A helical protein surface that mixes greasy, aromatic and charged side chains poses a chemical problem: a binder must cover nonpolar patches without stranding polar groups away from water. Here the surface belongs to the N-terminal domain of glutathione S-transferase Y-2 from Pichia kudriavzevii, and the binder is a nanobody. Every structure and binding effect below comes from evaluating computer-built interfaces, not from measurement.

Target sequence: TFATVYIKPHTPRGDWLASLGQYVGLEIKTVDYKSAEASKFEELFPLKRVPALVTPNGFQLTELIAIVEYIVAKGSKPE

Starting nanobody: QVQLVESGGGLVQAGGSLRLSCAVSGRTSGILVAGWFRQAPGKEREFVATIFWRDGKPLYADSVKGRFTISRDTAKNMVFLQMNSLKIEDTALYYCAVLALYPDPYRPGRRAAEYWGQGTQVTVSS

Co-folded model of the target and the binder:
Amino acid sequence: TFATVYIKPHTPRGDWLASLGQYVGLEIKTVDYKSAEASKFEELFPLKRVPALVTPNGFQLTELIAIVEYIVAKGSKPE
Amino acid sequence: QVQLVESGGGLVQAGGSLRLSCAVSGRTSGILVAGWFRQAPGKEREFVATIFWRDGKPLYADSVKGRFTISRDTAKNMVFLQMNSLKIEDTALYYCAVLALYPDPYRPGRRAAEYWGQGTQVTVSS
């Protein structure tokens, strides 16, 4: 998994980030920010805003536009 | 800044087909992705299909793969959903949605915004 993104499900700004990852050849795991799987969300992101991206090595990124640009920059297709 | 108007919904028998349309107007130059969500009464809204605006690449929810086809017309700023082999469980209010990028008025770079239509009803009868 390239990165995990905490999201509010059932929204374009949440659900379509995994779609964007697939589009550029990256595996993006999305996690409902209120789910049990998101147990570390509030510790990692004190402002509690979604979407919020974290990589396996601990790099953190917030704000939708930054996350979109990051995924595109790391993928195989230019945005 | 962007307005979305869906049309093409209606009543159809199971096994039948419908084509939904979504007219996108306003500041359309920043569209990154467009697509469809749906919501049946009493249920959570769910993703149906996505199309990337630049090259038209589609992605679908597993429940609709092989039956639904999303397309777009960038000259007319239209998004379409062709729905074939309809099932009773496809009954829902279908929403067009867009994720767009625009210049940020306060700093260099862009900001993202999402827009929704009002929805068009699709009802599939047995």

Residues are numbered sequentially along each chain, rather than by an antibody scheme. Mutations are always in the nanobody, whose binding loops are CDR1, CDR2 and CDR3. The starting sequence, our first working design, has no reliably modelled position on the target.

## Step 1: Lys57Ile

Problem: Lys57, in CDR2, has no contacts we can trust yet. What is the net effect on binding of Lys57Ile?

Solution: Essentially none is predicted, so the working design stays. Ile57 rests against target Tyr23, but that nonpolar contact apparently adds little here.

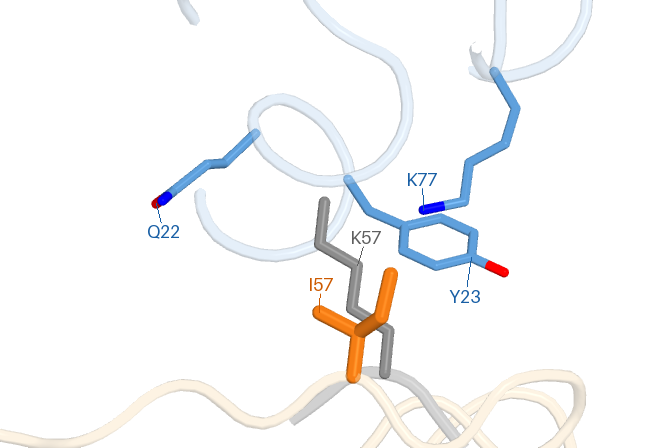
Lys57Ile near target Gln22, Tyr23 and Lys77, with the old side chain gray, the new one orange and target residues blue. These views use one predicted model apiece and draw its polar contacts as dashes; a bond that most other predictions lack is treated as absent in the text.

## Step 2: Val33Met

Problem: Val33, in CDR1, likewise has no known partner. Could Val33Met boost affinity?

Solution: Yes, the predicted gain is large, and this becomes the working design. Met33 lies against target Trp16. Methionine is longer and more flexible than valine, which probably lets it mould itself to the broad indole ring.

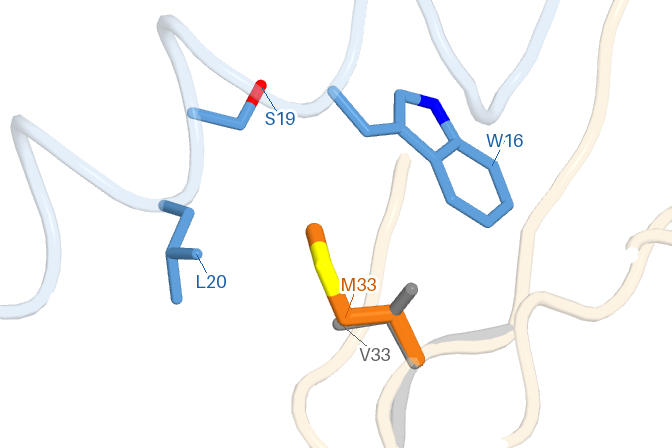
Val33Met beside target Trp16, Ser19 and Leu20.

## Step 3: Lys57Ile and Glu114Val

Problem: Lys57 now touches target Tyr23. Glu114, in CDR3, contacts target Pro12 and Arg13 and hydrogen-bonds to the Arg13 backbone. Does the Lys57Ile, Glu114Val variant bind less well than the working design?

Solution: No, it is predicted to bind better, and both mutations are kept. Ile57 stays on Tyr23, Val114 retains only Pro12, and nanobody Leu101 picks up target Val68. Nonpolar side chains may suit these rings better than charges do, though we cannot divide the credit between the mutations.

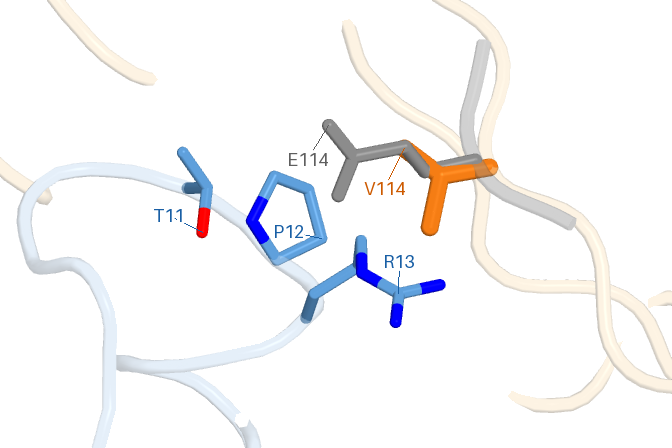
Glu114Val beside target Thr11, Pro12 and Arg13.

## Step 4: Phe52Asn

Problem: Phe52, in CDR2, nestles against target Leu20 and Tyr23. If Phe52Asn were made, would binding suffer?

Solution: Yes, severely in the prediction, so Phe52 stays. The variant cannot be placed reliably on the target. A small polar amide is probably a poor substitute for a ring covering two largely nonpolar side chains.

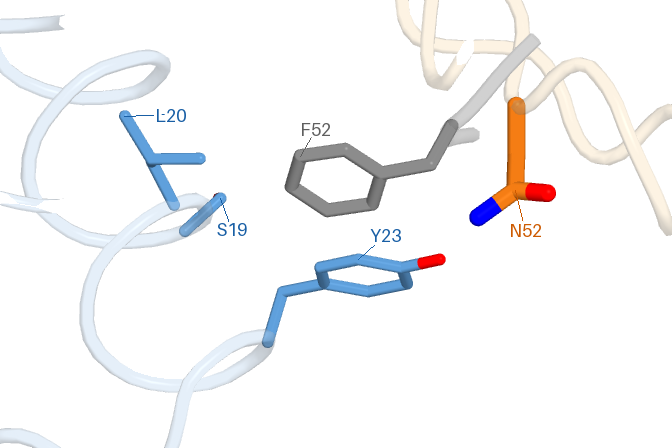
Phe52Asn with target Ser19, Leu20 and Tyr23.

## Step 5: Asp55Leu

Problem: Asp55, in CDR2, both leans on target Tyr23 and hydrogen-bonds to it. What is the net effect of Asp55Leu?

Solution: A large predicted loss, and the mutation is dropped. No dependable binding arrangement emerges. Leucine is similar in shape to aspartate but cannot accept a hydrogen bond, which may be what it lacks.

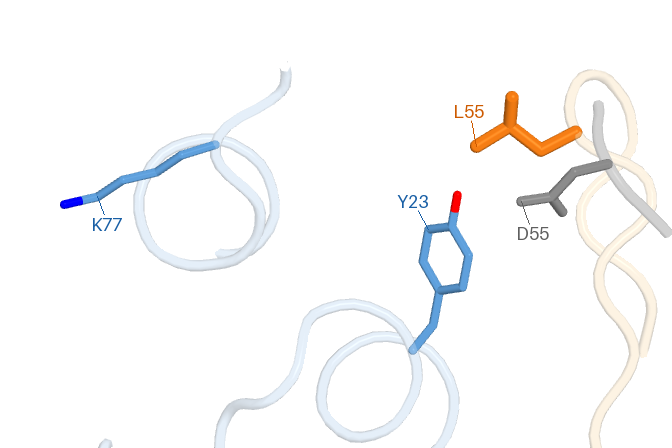
Asp55Leu near target Tyr23 and Lys77.

## Step 6: Leu59Phe and Leu101Lys

Problem: Leu59, in CDR2, touches target Ser19 and Gln22, while Leu101, in CDR3, touches target Val68. Could Leu59Phe with Leu101Lys strengthen binding?

Solution: No, predicted binding falls sharply, and both leucines stay. Phe59 adds target Tyr23 to its neighbours, and nanobody Phe52 gains target Ser19. Lys101 trades Val68 for target Ile65 and a salt bridge with target Glu69. These contacts look attractive and do not explain the loss, for which either mutation could be responsible.

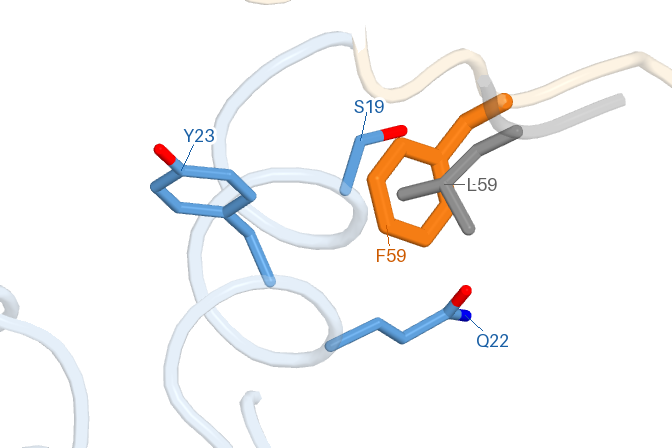
Leu59Phe beside target Ser19, Gln22 and Tyr23.

## Step 7: Leu32Phe

Problem: Leu32, in CDR1, only grazes target Val68 and Glu79. Does the Leu32Phe variant bind less well?

Solution: No, it is predicted to bind better and becomes the working design. Phe32 settles against target Leu20 and Val68, although nanobody Leu101 loses Val68. The larger ring seems to span a hydrophobic patch that leucine cannot fill.

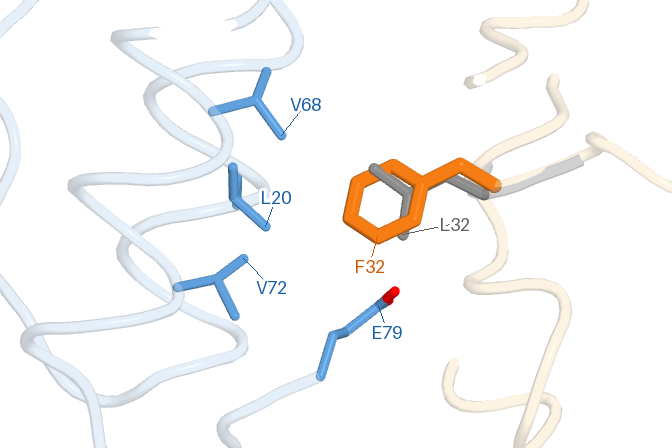
Leu32Phe among target Leu20, Val68, Val72 and Glu79.

## Step 8: Asp55Ile

Problem: Asp55 still touches and hydrogen-bonds to target Tyr23. Would binding suffer with Asp55Ile?

Solution: Yes, the computed loss is large, so Asp55 stays. Ile55 touches Tyr23 without the hydrogen bond. Elsewhere, nanobody Leu101 gains target Ile65, and nanobody Trp116 loses target Thr11. As with leucine, nonpolar bulk seems unable to replace the polar interaction.

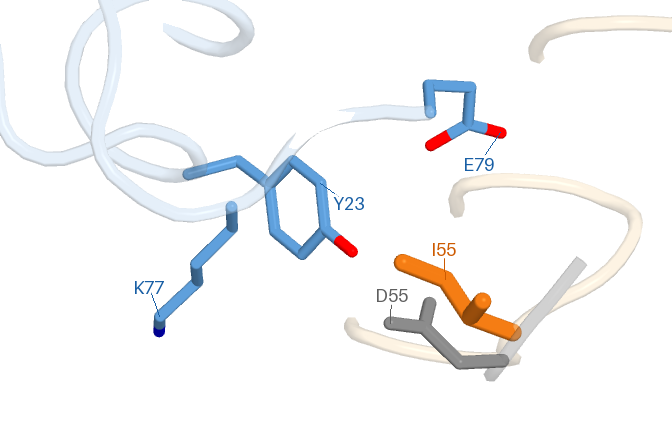
Asp55Ile near target Tyr23, Lys77 and Glu79.

## Step 9: Phe32Leu and Met33Leu

Problem: Phe32 covers target Leu20 and Val68, and Met33 covers target Trp16. What is the net effect of Phe32Leu plus Met33Leu?

Solution: A large predicted loss, and neither is kept. Leu32 meets target Glu79 instead of the hydrophobic patch, while Leu33 stays on Trp16. Nanobody Thr50 gains a hydrogen bond to Trp16, and nanobody Trp116 loses target Thr11. Undoing step 7 probably accounts for some of the damage, and Leu33 may add to it.

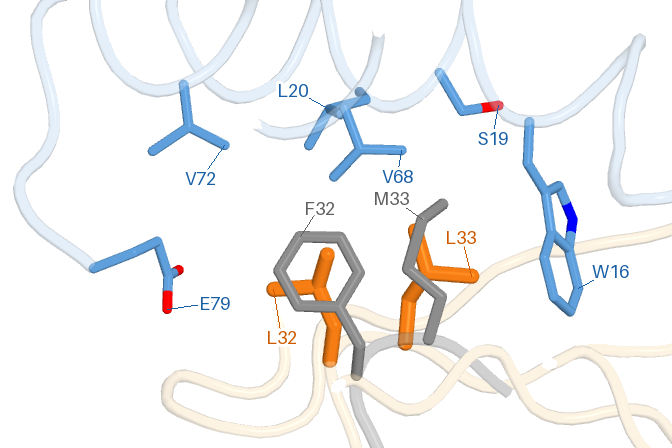
Phe32Leu and Met33Leu with target Trp16, Leu20, Val68 and Glu79.

## Step 10: Phe32Val

Problem: Phe32 bridges target Leu20 and Val68. Could Phe32Val boost affinity?

Solution: No, it is expected to weaken binding greatly, so Phe32 stays. Val32 merely brushes target Glu79. Nanobody Ala97 loses target Trp16, while nanobody Leu101 gains target Ile65. Being hydrophobic is apparently not enough at position 32 without the size to reach the patch.

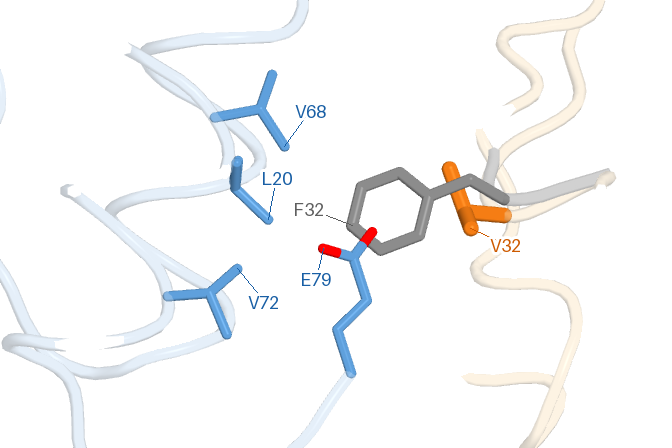
Phe32Val among target Leu20, Val68, Val72 and Glu79.

## Step 11: Asp55Glu

Problem: Asp55 holds its carboxylate close against target Tyr23. Does the Asp55Glu variant, one carbon longer, bind less well?

Solution: Yes, less well in the model, and it is set aside. Glu55 keeps the hydrogen bond but loses the close packing. The penalty is milder than with leucine or isoleucine, suggesting that the hydrogen bond matters most and that aspartate's length gives the better fit.

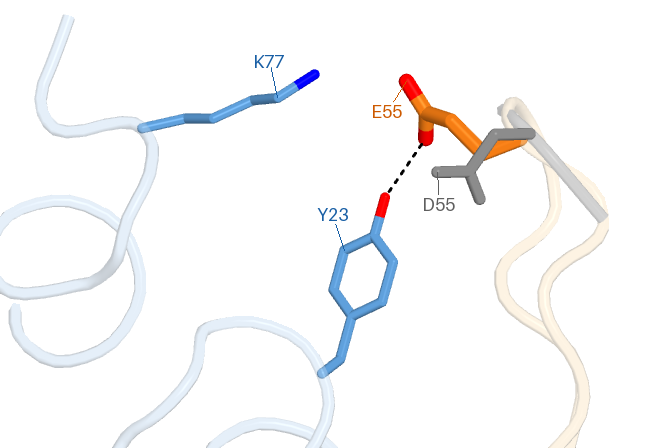
Asp55Glu near target Tyr23 and Lys77.

## Step 12: Met33Ile and Val114Asp

Problem: Met33 contacts target Trp16, and Val114 contacts target Pro12. If Met33Ile and Val114Asp were made, would binding suffer?

Solution: Yes, predicted binding drops, and neither is kept. Ile33 remains on Trp16. Asp114 keeps Pro12 and engages target Arg13 through packing, a salt bridge and a hydrogen bond to its backbone. Nanobody Leu101 regains target Val68, while nanobody Phe47 loses target Asp15. The carboxylate may cost more to strip of water than it repays, or branched isoleucine may fit poorly; this pair cannot tell us which.

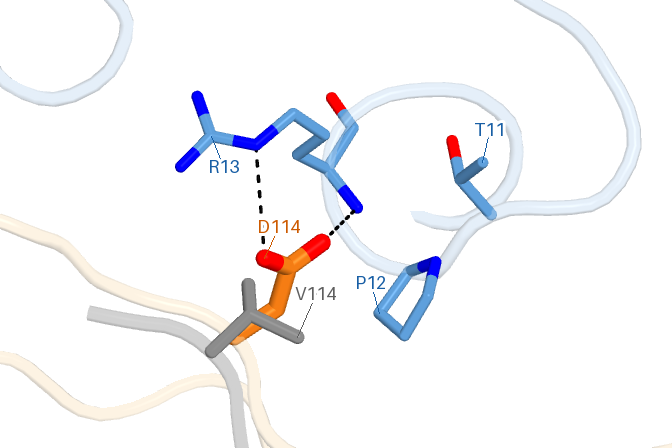
Val114Asp beside target Thr11, Pro12 and Arg13.

## Step 13: Thr50Val and Phe52Tyr

Problem: In CDR2, Thr50 touches target Trp16, and Phe52 touches target Leu20 and Tyr23. What is the net effect of Thr50Val with Phe52Tyr?

Solution: A large predicted loss, so both are dropped. The model finds no convincing complex, leaving no contacts to explain the result. Removing one hydroxyl and adding another looks conservative, but either might upset a snug fit.

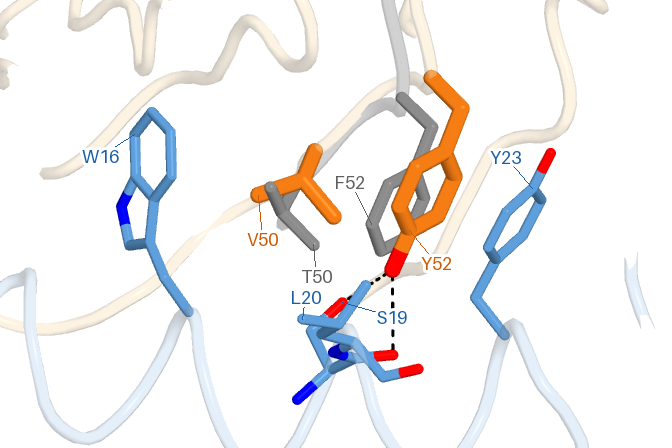
Thr50Val and Phe52Tyr with target Trp16, Ser19, Leu20 and Tyr23.

## Step 14: Thr50Tyr and Phe52Tyr

Problem: Thr50 still sits by target Trp16, and Phe52 by target Leu20 and Tyr23. Could Thr50Tyr with Phe52Tyr improve binding?

Solution: No, computed binding is far weaker, and the working design stands. Again the placement is unreliable. Tyr52 is common to both pairs and so is a suspect, but it is never tested alone, and a bulky Tyr50 could also crowd the interface.

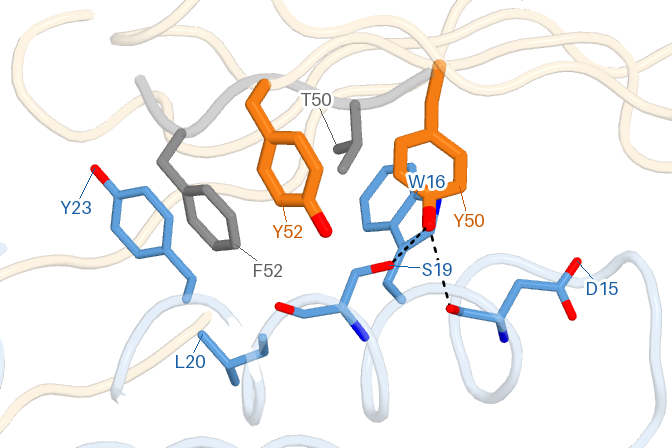
Thr50Tyr and Phe52Tyr with target Asp15, Trp16, Leu20 and Tyr23.

## Step 15: Phe52Asp

Problem: Phe52 presents a nonpolar ring to target Leu20 and Tyr23. Does the Phe52Asp variant bind less well?

Solution: Yes, much less well by prediction, so it is discarded. No trustworthy complex forms in the model. Like asparagine, aspartate probably leaves the patch uncovered, and burying its charge would be costly too.

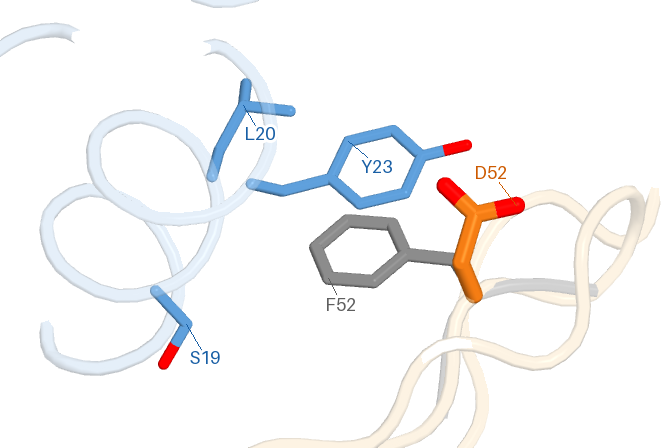
Phe52Asp laid onto the earlier design's pose, beside target Ser19, Leu20 and Tyr23.

## Step 16: Phe52Leu

Problem: Phe52 spans target Leu20 and Tyr23. Would binding suffer with Phe52Leu, which keeps the position nonpolar?

Solution: Yes, the predicted loss is large, and Phe52 stays. Leu52 loses Leu20 but touches Tyr23 and makes a backbone hydrogen bond to it. Nanobody Met33 and Thr50 also meet Tyr23, the latter with a backbone hydrogen bond. Nanobody Asp55 loses Tyr23 altogether, and nanobody Phe47 loses target Asp15. This reshuffling suggests that the flat phenyl ring helps hold the whole interface in register.

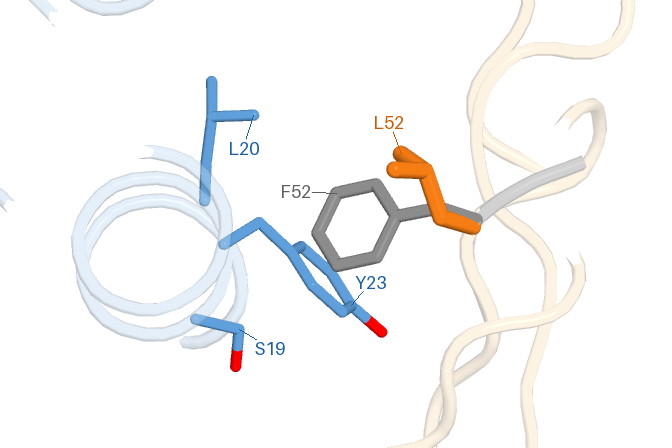
Phe52Leu with target Ser19, Leu20 and Tyr23.

## What this target wants

The best design overall comes from step 7 and carries Leu32Phe, Val33Met, Lys57Ile and Glu114Val. It has a confidently modelled interface and is predicted to bind far better than the start.

Final nanobody: QVQLVESGGGLVQAGGSLRLSCAVSGRTSGIFMAGWFRQAPGKEREFVATIFWRDGIPLYADSVKGRFTISRDTAKNMVFLQMNSLKIEDTALYYCAVLALYPDPYRPGRRAAVYWGQGTQVTVSS

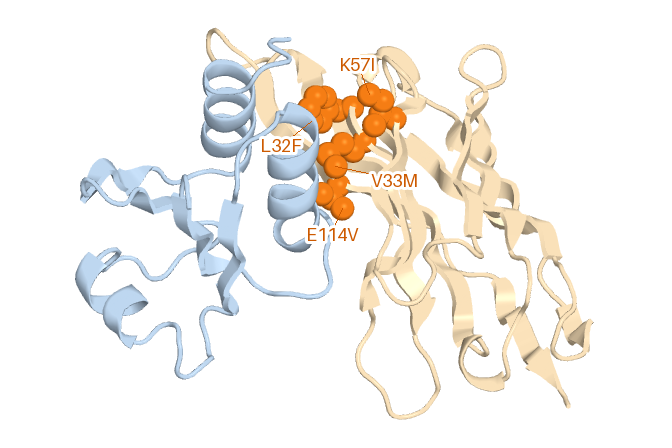
The final complex, with the target pale blue, the nanobody pale orange and side chains that differ from the start as orange spheres.

The predictions favor hydrophobic cover for target Trp16, Leu20, Tyr23 and Val68. On the nanobody, that means phenylalanine at 32 and 52 and flexible methionine at 33, which joins Phe37, Phe47, Thr50, Ala97 and Leu99 around target Trp16. Nonpolar Ile57 and Val114 are favored as a pair, facing target Tyr23 and Pro12.

Among polar contacts, the predictions favor a short hydrogen-bond acceptor, aspartate, at nanobody position 55. Nanobody Glu44 and Arg45 also hydrogen-bond to target His10, and nanobody Arg110 forms a salt bridge with target Glu69, though their contributions are untested.

The predictions argue against smaller side chains at nanobody positions 32 and 52, polar ones at 52, and purely nonpolar or longer ones at 55. They also caution against trusting extra contacts alone: both variants that add a salt bridge, each alongside a second mutation, are predicted to bind less well.